# Nanobody variants against a PadR N-terminal domain-containing protein

The target is the transcription regulator PadR N-terminal domain-containing protein from Candidatus Bathyarchaeota archaeon.

Target sequence: MPRKQGSIGKTKLMMLAIIYYLEKRRGEKPYGYAIWQILKKVFKSYLKPMDVRNIYRHLRDLTNMEYIKKVEVETVKGAPDRQLYALTDKGKKFTEDECKNHLELLEKSGNS

Starting nanobody and first template, numbered sequentially along the chain: EVQLVESGGGLVQAGGSLRLSCVASGIILSRYLMAWYRQPPGNERDWVATIYGDDTEYADSVKGRFTVSRDNAKNTLYLQMNSLEPEDTATYYCWDGQHDIWGQGTLVTVSS

Predicted starting complex, target first:
């Protein structure tokens, strides 16, 4: 498929699928480290030496593209603060249209 | 303003050890995901290690030899490097995932 304006790459598609999956299947609003853990577990074969810097850069880009938005900051006892993200209506529709294969992989992994 | 300052690099023989430090100002390190990266001469920056709360993760190439840790009272991130190999020669950077900020780097040269 041709890339959309704004250079939606493979990692961004995987991350959108993860956010969608967590929201829809688990009722969770994910944070960056949770997305990173699932990305490594389910999509490891697509990750050249995947570095965590890319995850936070991609979250910023997806926010600027209005596919996701920052919501509350969750404070968890004994852990760092968690910036939570949610899909926008635009992001949800885009993910439903463009990430069907990624969502299938997440469902088969049983990664909740 | 957020600043990260690395130190502790130098020339060391293969098999030796070094401890790198990254002192932060303008942020509290324990609240964020922090990482070490390295850039070998003429190559891209490679992920080395990540610390998030009490969780640590390492690139396969450094597992068992490198340890990332944090001193909250000194707001300092450490990378203990043991059993150094010539392939570990690189400029080492600390990185703050929330602000996407890098230090200036500290050079480690491992000679045969």
């Amino acid at each position: 498929m041709p890339r959309k304006q704004g250079s939606i790459g493979k990692t961004k598609l995987m991350m959108l699928a993860i956010i969608y999956y967590l929201e829809k299947r688990r009722g969770e609003k994910p944070y960056g480290y949770a997305i990173w853990q699932i990305l490594k577990k389910v999509f490891k074969s697509y990750l050249k030496p995947m570095d965590v810097r890319n995850i936070y850069r991609h979250l910023r880009d997806l926010t600027n593209m209005e596919y996701i938005k920052k919501v509350e900051v969750e404070t968890v006892k004994g852990a760092p603060d968690r910036q939570l993200y949610a899909l926008t209506d635009k992001g949800k529709k885009f993910t439903e249209d463009e990430c069907k294969n990624h969502l299938e992989l997440l469902e088969k992994s049983g990664n909740s | 303003e957020v600043q990260l300052v690395e130190s502790g690099g130098g020339l060391v023989q293969a098999g030796g050890s070094l401890r790198l430090s990254c002192v932060a100002s303008g942020i509290i390190l324990s609240r964020y995901l922090m990482a070490w990266y390295r850039q070998p001469p003429g190559n891209e920056r490679d992920w080395v290690a990540t610390i998030y709360g009490d969780d640590t993760e390492y690139a396969d190439s450094v597992k068992g030899r490198f340890t990332v840790s944090r001193d909250n009272a000194k707001n300092t991130l450490y990378l203990q490097m043991n059993s150094l190999e010539p392939e570990d020669t690189a400029t080492y950077y600390c990185w703050d995932g929330q602000h996407d900020i890098w230090g200036q780097g500290t050079l480690v040269t491992v000679s045969s």

All structures and binding effects described here are computed rather than measured.

## 1. Positions 30, 53, 55 and 100

The nanobody receives threonine in place of Ser30, aspartate in place of Gly53, lysine in place of Asp55 and leucine in place of Asp100, and computed binding goes down. In the template, Asp55 rests against target Tyr33, and Asp100 forms a salt bridge with target Arg60, which leucine cannot make. Losing that charge pair may contribute, but the variant cannot be placed reliably on the target, and no mutation is isolated.

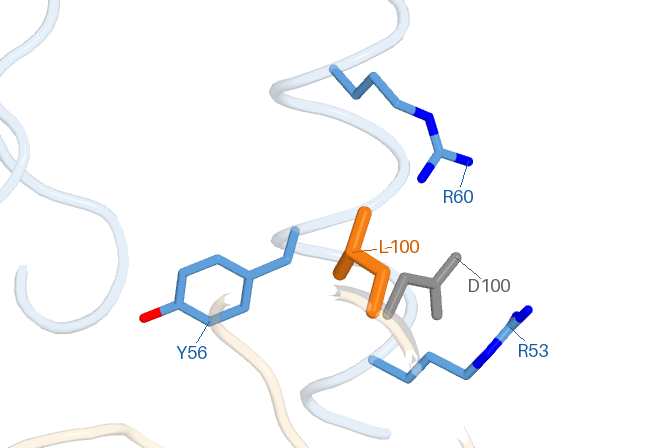
Leucine in place of nanobody Asp100, overlaid on the template pose near target Arg53, Tyr56 and Arg60, with the old side chain gray, the new one orange and target residues blue. These views use one predicted model apiece and draw its polar contacts as dashes; only those that persist from model to model count as bonds in the text.

## 2. Position 52

Phenylalanine in place of Tyr52, in CDR2, leaves computed binding about the same. The new ring keeps the contacts with target Tyr33 and Pro80 and adds target Tyr31 and Arg82, while framework Trp47 reaches target Trp36. The hydroxyl appears dispensable, but the extra contacts bring no clear benefit, and the template keeps tyrosine.

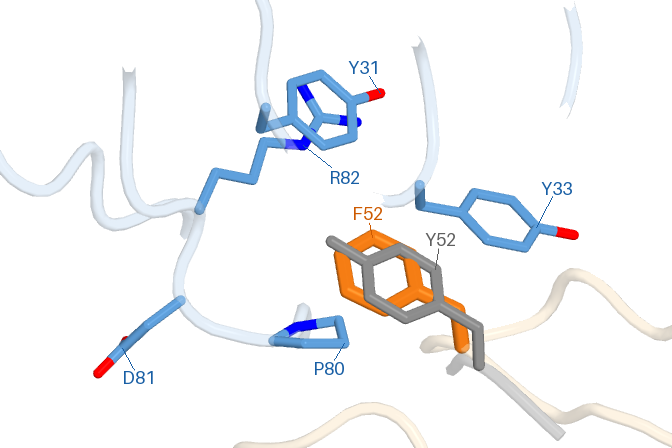
Phenylalanine in place of nanobody Tyr52, with target Tyr31, Tyr33, Pro80 and Arg82.

## 3. Positions 32, 33, 52 and 97

A nanobody with asparagine in place of Tyr32, valine in place of Leu33, aspartate in place of Tyr52 and valine in place of Gly97 comes out behind in the prediction. Its pose is uncertain. Template residues Leu33 and Tyr52 both lie against target Tyr33, so shortening one and charging the other plausibly weakens the nonpolar packing around that ring.

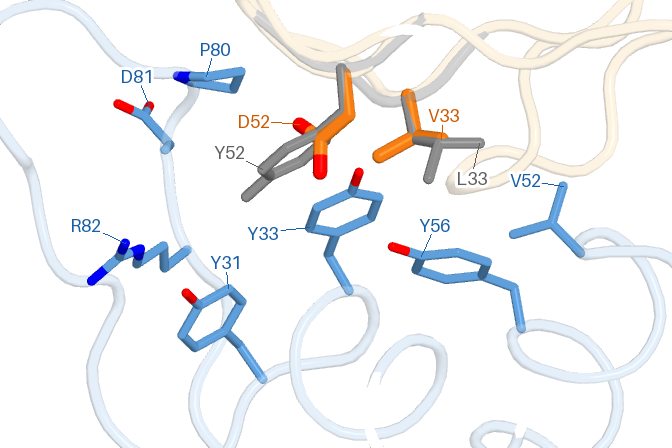
Aspartate in place of nanobody Tyr52 and valine in place of Leu33, overlaid on the template pose near target Tyr33, Val52, Tyr56 and Pro80.

## 4. Positions 28, 30, 31 and 33

In CDR1, asparagine in place of Ile28, glutamate in place of Ser30, glycine in place of Arg31 and isoleucine in place of Leu33 are together expected to reduce affinity. Glycine cannot reproduce the salt bridge from Arg31 to target Asp81, and the glutamate adds negative charge to a loop facing that acidic residue. Either could matter, although no dependable pose is available to check. The starting nanobody remains the template.

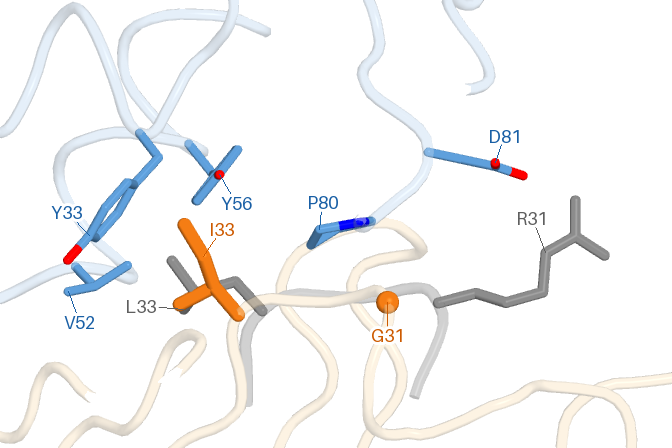
Isoleucine in place of nanobody Leu33 and glycine in place of Arg31, with target Tyr33, Val52, Tyr56 and Asp81.

## 5. Position 97

With alanine in place of Gly97, in CDR3, computed binding goes up sharply. Glycine only grazes target Tyr56, whereas alanine sits against it, and nanobody Asp55 gains a hydrogen bond to target Tyr33. The added methyl group probably fills a small gap beside the aromatic ring and may also make the loop less flexible. This variant becomes the template.

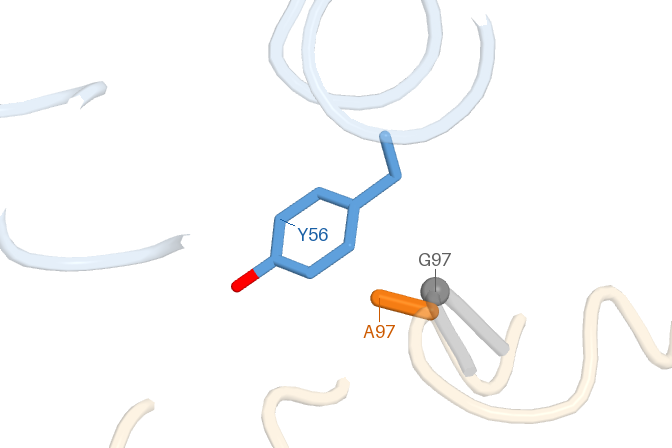
Alanine in place of nanobody Gly97, with target Tyr56.

## 6. Position 50

Leucine in place of Thr50, in CDR2, is expected to enhance affinity. The short, polar threonine hardly reaches target Val52, while leucine meets both that residue and target Trp36. Nanobody Glu57 also gains a hydrogen bond to target Tyr33. A longer aliphatic side chain seems to cover this hydrophobic patch better, and Leu50 joins Ala97 in the template.

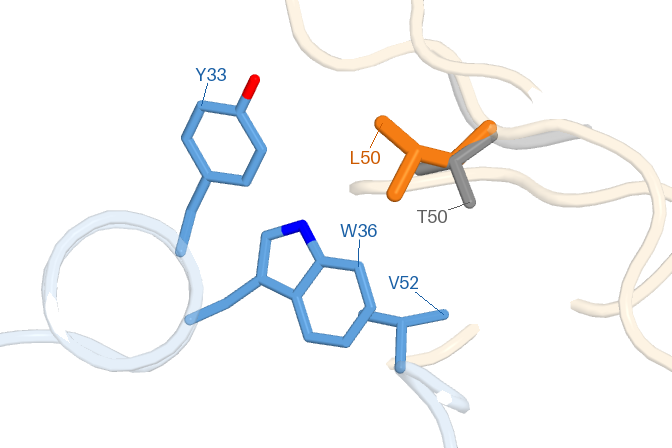
Leucine in place of nanobody Thr50, with target Tyr33, Trp36 and Val52.

## 7. Position 33

Tyrosine in place of Leu33, in CDR1, makes the nanobody far less likely to bind, by the model. Leucine fits against target Tyr33 and Tyr56, whereas the variant finds no convincing pose. A bulky, rigid ring with a polar tip may not fit the space beside these target tyrosines.

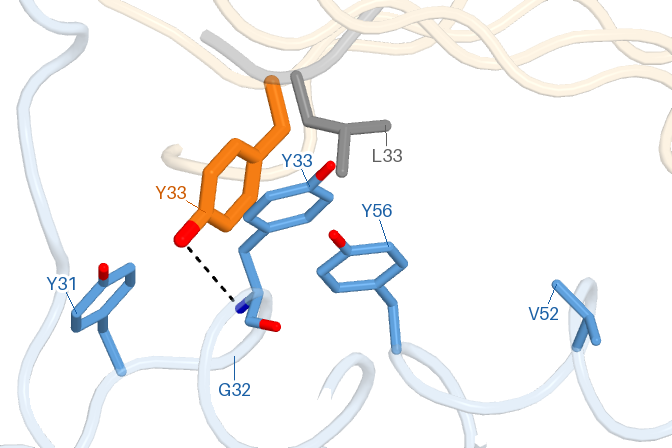
Tyrosine in place of nanobody Leu33, with target Tyr31, Tyr33, Val52 and Tyr56.

## 8. Position 52

Phenylalanine in place of Tyr52, now in the template carrying Leu50 and Ala97, comes out level in the prediction. Either ring contacts target Tyr31, Tyr33 and Pro80, again suggesting that the aromatic surface matters more than the hydroxyl. The template is unchanged.

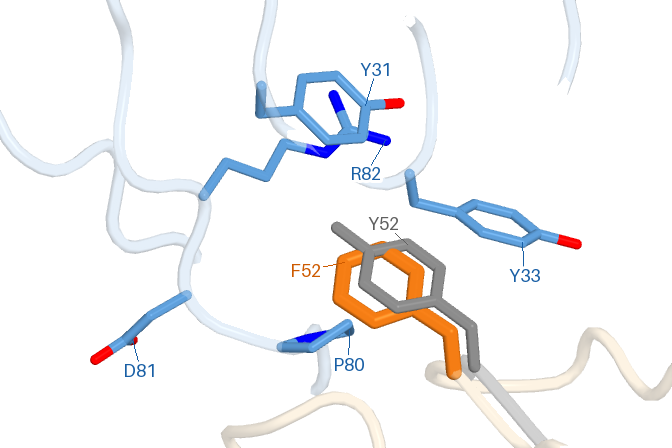
Phenylalanine in place of nanobody Tyr52, beside target Tyr31, Tyr33 and Pro80.

## 9. Position 33

With methionine in place of nanobody Leu33, computed binding goes down steeply. Methionine retains the contacts with target Tyr33 and Tyr56 and adds target Val52, so the contacts do not explain the loss. The longer, more flexible chain may match the space less well than branched leucine.

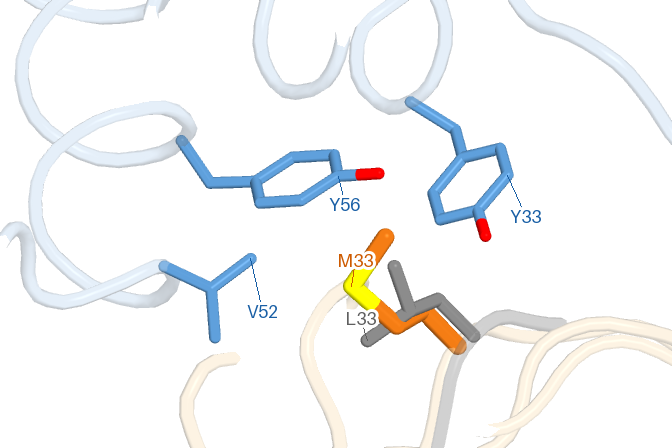
Methionine in place of nanobody Leu33, with target Tyr33, Val52 and Tyr56.

## 10. Positions 32, 33, 52 and 55

Valine in place of Tyr32, alanine in place of Leu33, glutamate in place of Tyr52 and tryptophan in place of Asp55 put the nanobody far behind in the prediction. No reliable pose emerges. In the template, Leu33, Tyr52 and Asp55 all touch target Tyr33, and Asp55 also hydrogen-bonds to it. Changing them together probably dismantles the site that receives this ring.

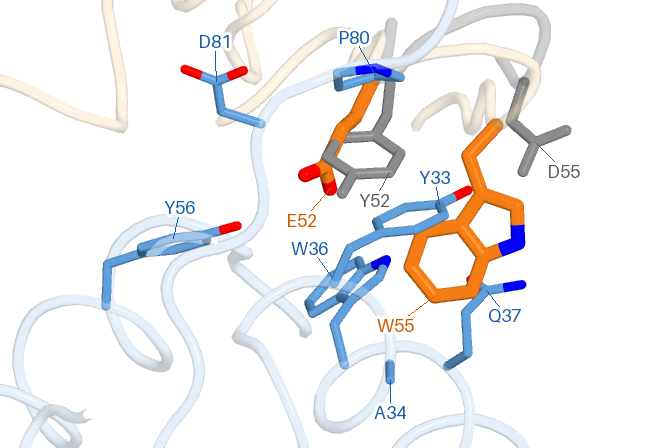
Glutamate in place of nanobody Tyr52 and tryptophan in place of Asp55, overlaid on the template pose near target Tyr33, Trp36, Gln37 and Pro80.

## 11. Position 52

On its own, aspartate in place of nanobody Tyr52 is expected to reduce affinity greatly. The variant has no trustworthy pose, but a short carboxylate is unlikely to replace a ring lying against target Tyr31, Tyr33 and Pro80. Its charge would also be costly to bury and might repel nearby target Asp81.

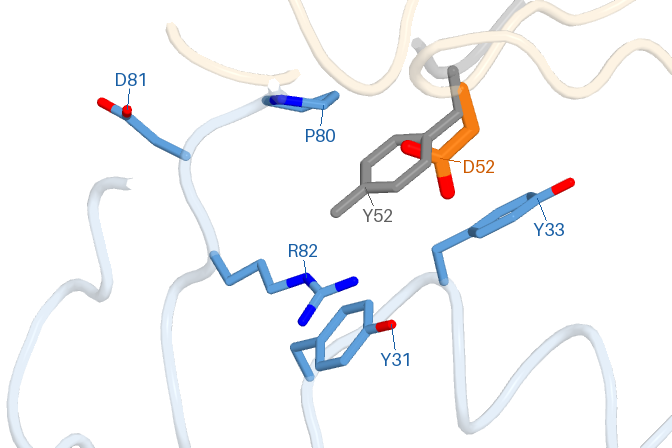
Aspartate in place of nanobody Tyr52, overlaid on the template pose near target Tyr31, Tyr33, Pro80 and Asp81.

## 12. Positions 31, 32, 33 and 57

Given lysine in place of Arg31, phenylalanine in place of Tyr32, proline in place of Leu33 and aspartate in place of Glu57, the nanobody is much less likely to bind, by the model. Lys31 and Asp57 preserve the salt bridges to target Asp81 and Lys40, respectively. However, position 31 loses its backbone hydrogen bond to target Asp81, and position 57 its hydrogen bonds to target Tyr33 and Trp36. Nanobody Pro33 misses target Tyr33, and Leu50 parts from target Trp36. New contacts, from Trp47 to target Met50 and Asp100 to target Arg53, apparently do not compensate. Proline may distort the backbone, but its effect is not isolated.

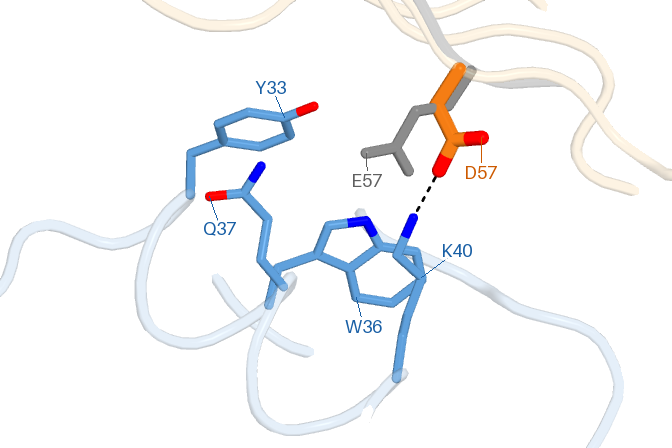
Aspartate in place of nanobody Glu57, with target Tyr33, Trp36, Gln37 and Lys40.

## 13. Position 30

Tryptophan in place of Ser30, in CDR1, makes little difference to computed binding. Serine brushes target Pro80, while tryptophan leans on target Ala79. Tolerance of so large a change suggests a position on the rim of the interface. The template keeps serine.

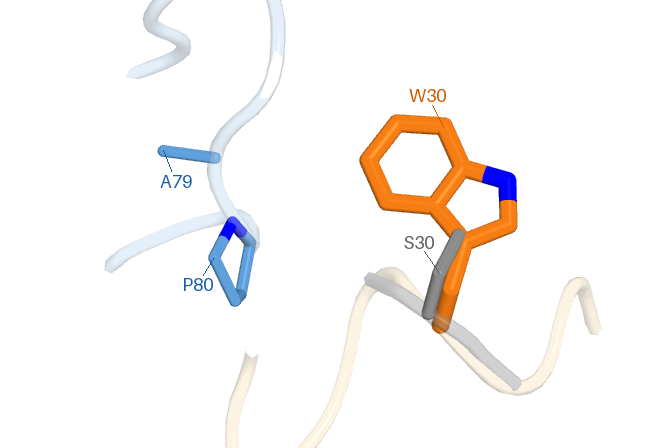
Tryptophan in place of nanobody Ser30, with target Ala79 and Pro80.

## 14. Position 31

Asparagine in place of nanobody Arg31 sends computed binding down sharply. Arginine lies along target Asp81, forming both a salt bridge and a hydrogen bond between the backbones. The shorter, neutral asparagine touches target Pro80 instead, and nanobody Glu57 loses its hydrogen bond to target Tyr33. A long, positive side chain appears to anchor this target loop.

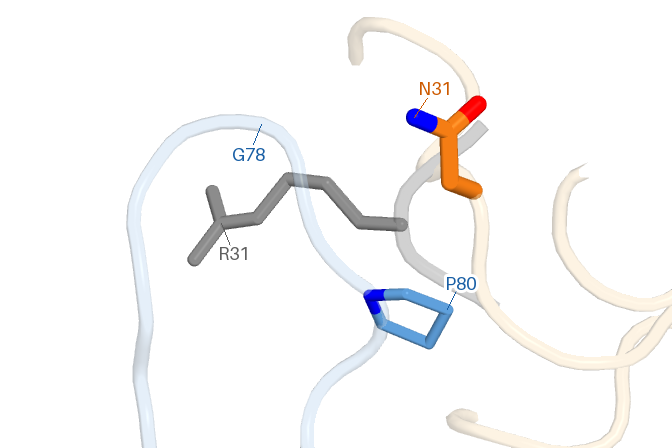
Asparagine in place of nanobody Arg31, with the template overlaid on the variant's pose near target Gly78 and Pro80.

## 15. Positions 32, 33, 50 and 97

The variant with arginine in place of Tyr32, isoleucine in place of both Leu33 and Leu50, and glycine in place of Ala97 comes out far behind in the prediction. The isoleucines keep the leucines' partners, but Gly97 scarcely meets target Tyr56, and nanobody Glu57 no longer hydrogen-bonds to target Tyr33. Given variant 5, removing the alanine methyl is a likely contributor, though the other mutations may share responsibility.

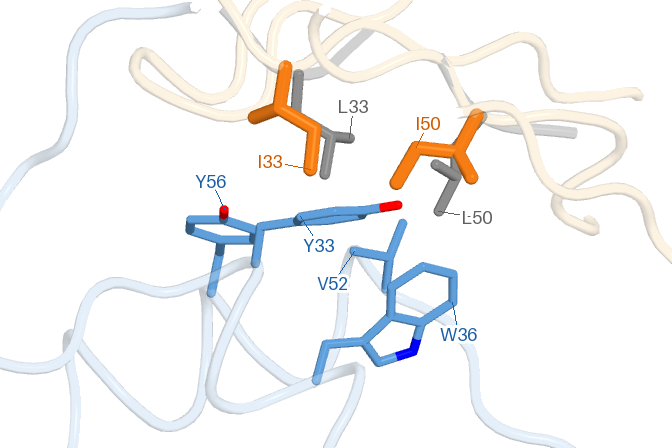
Isoleucine in place of nanobody Leu50 and Leu33, with target Tyr33, Trp36, Val52 and Tyr56.

## 16. Positions 34, 52, 57 and 98

The nanobody receives isoleucine in place of Met34, phenylalanine in place of Tyr52, aspartate in place of Glu57 and alanine in place of Gln98, and comes out ahead in the prediction. Phe52 keeps the ring's contacts. Asp57 gives up the hydrogen bond to target Tyr33, retains the one to target Trp36, and lies against its salt-bridge partner, target Lys40. Ile34 and Ala98 make no consistent target contact. Elsewhere, nanobody Trp47 meets target Val52, and new salt bridges link Asp60 to target Lys44 and Asp100 to target Arg53.

No single mutation can be credited: Phe52 alone is neutral, and Asp57 and the bridge to target Arg53 also occur in the unfavorable variant 12. All four mutations enter the template.

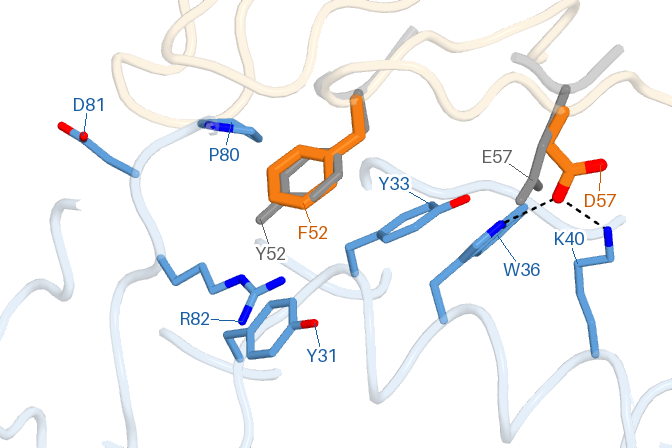
Phenylalanine in place of nanobody Tyr52 and aspartate in place of Glu57, with target Tyr31, Tyr33, Trp36, Lys40 and Pro80.

## 17. Position 52

Arginine in place of nanobody Phe52 is expected to reduce affinity. It still contacts target Tyr31, Tyr33 and Pro80 and adds a hydrogen bond to the backbone of target Asp81, but brings positive charge close to target Arg82. Nanobody Leu33 also loses target Val52, Leu50 loses target Tyr33, and Asp60 loses its bridge to target Lys44. Repulsion and looser packing probably outweigh the new bond, and the template keeps phenylalanine.

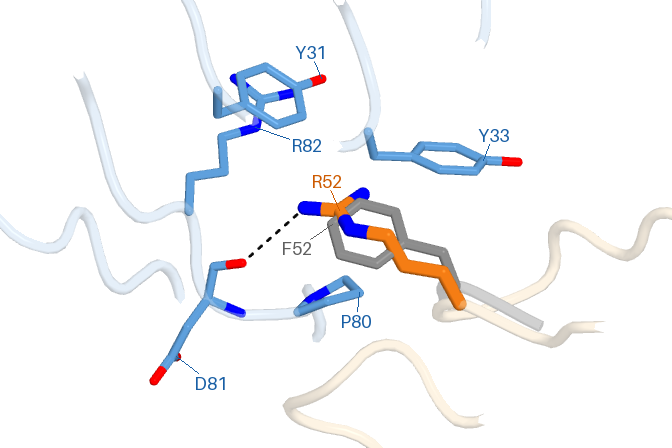
Arginine in place of nanobody Phe52, with target Tyr31, Tyr33, Pro80, Asp81 and Arg82.

## Final design and what the target favors

Variant 16 is the best design and comes out far ahead of the start in the prediction. It carries Ile34, Leu50, Phe52, Asp57, Ala97 and Ala98, and its interface is modelled with confidence.

Final sequence: EVQLVESGGGLVQAGGSLRLSCVASGIILSRYLIAWYRQPPGNERDWVALIFGDDTDYADSVKGRFTVSRDNAKNTLYLQMNSLEPEDTATYYCWDAAHDIWGQGTLVTVSS

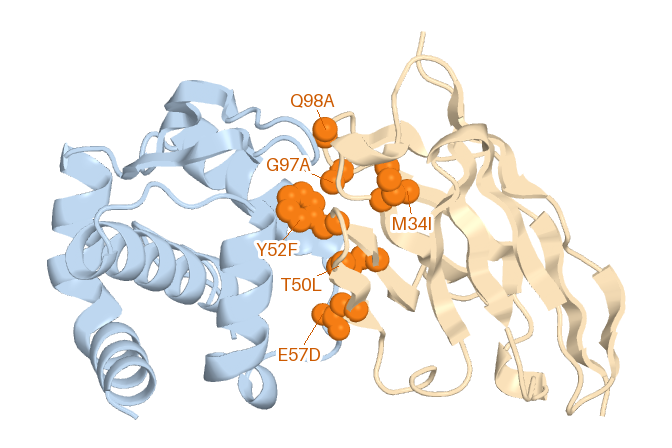
The final complex, with the target pale blue, the nanobody pale orange and side chains that differ from the start as orange spheres.

The predictions favor a closely fitted nonpolar surface over the target's helical residues Tyr33, Trp36, Val52 and Tyr56. On the nanobody, this means leucine at 33 and 50, phenylalanine or tyrosine at 52, and alanine rather than glycine at 97. Nanobody Tyr37, Trp47, Trp95 and Trp102 add aromatic contacts, although no variant tests them.

Around this core, the model favors complementary charges, most clearly Arg31 against target Asp81. Nanobody Asp57 pairs with target Lys40, Asp60 with target Lys44, and Asp100 with target Arg53 and Arg60, while Asp55 hydrogen-bonds to target Tyr33. The separate value of these aspartates is not established.

The predictions argue against tyrosine or methionine at nanobody position 33, charge of either sign at 52, and a short, neutral residue at 31. Extra bulk at 30 gains nothing evident. The clearest predicted gains come from modest nonpolar additions where the nanobody only just reaches the target's hydrophobic surface.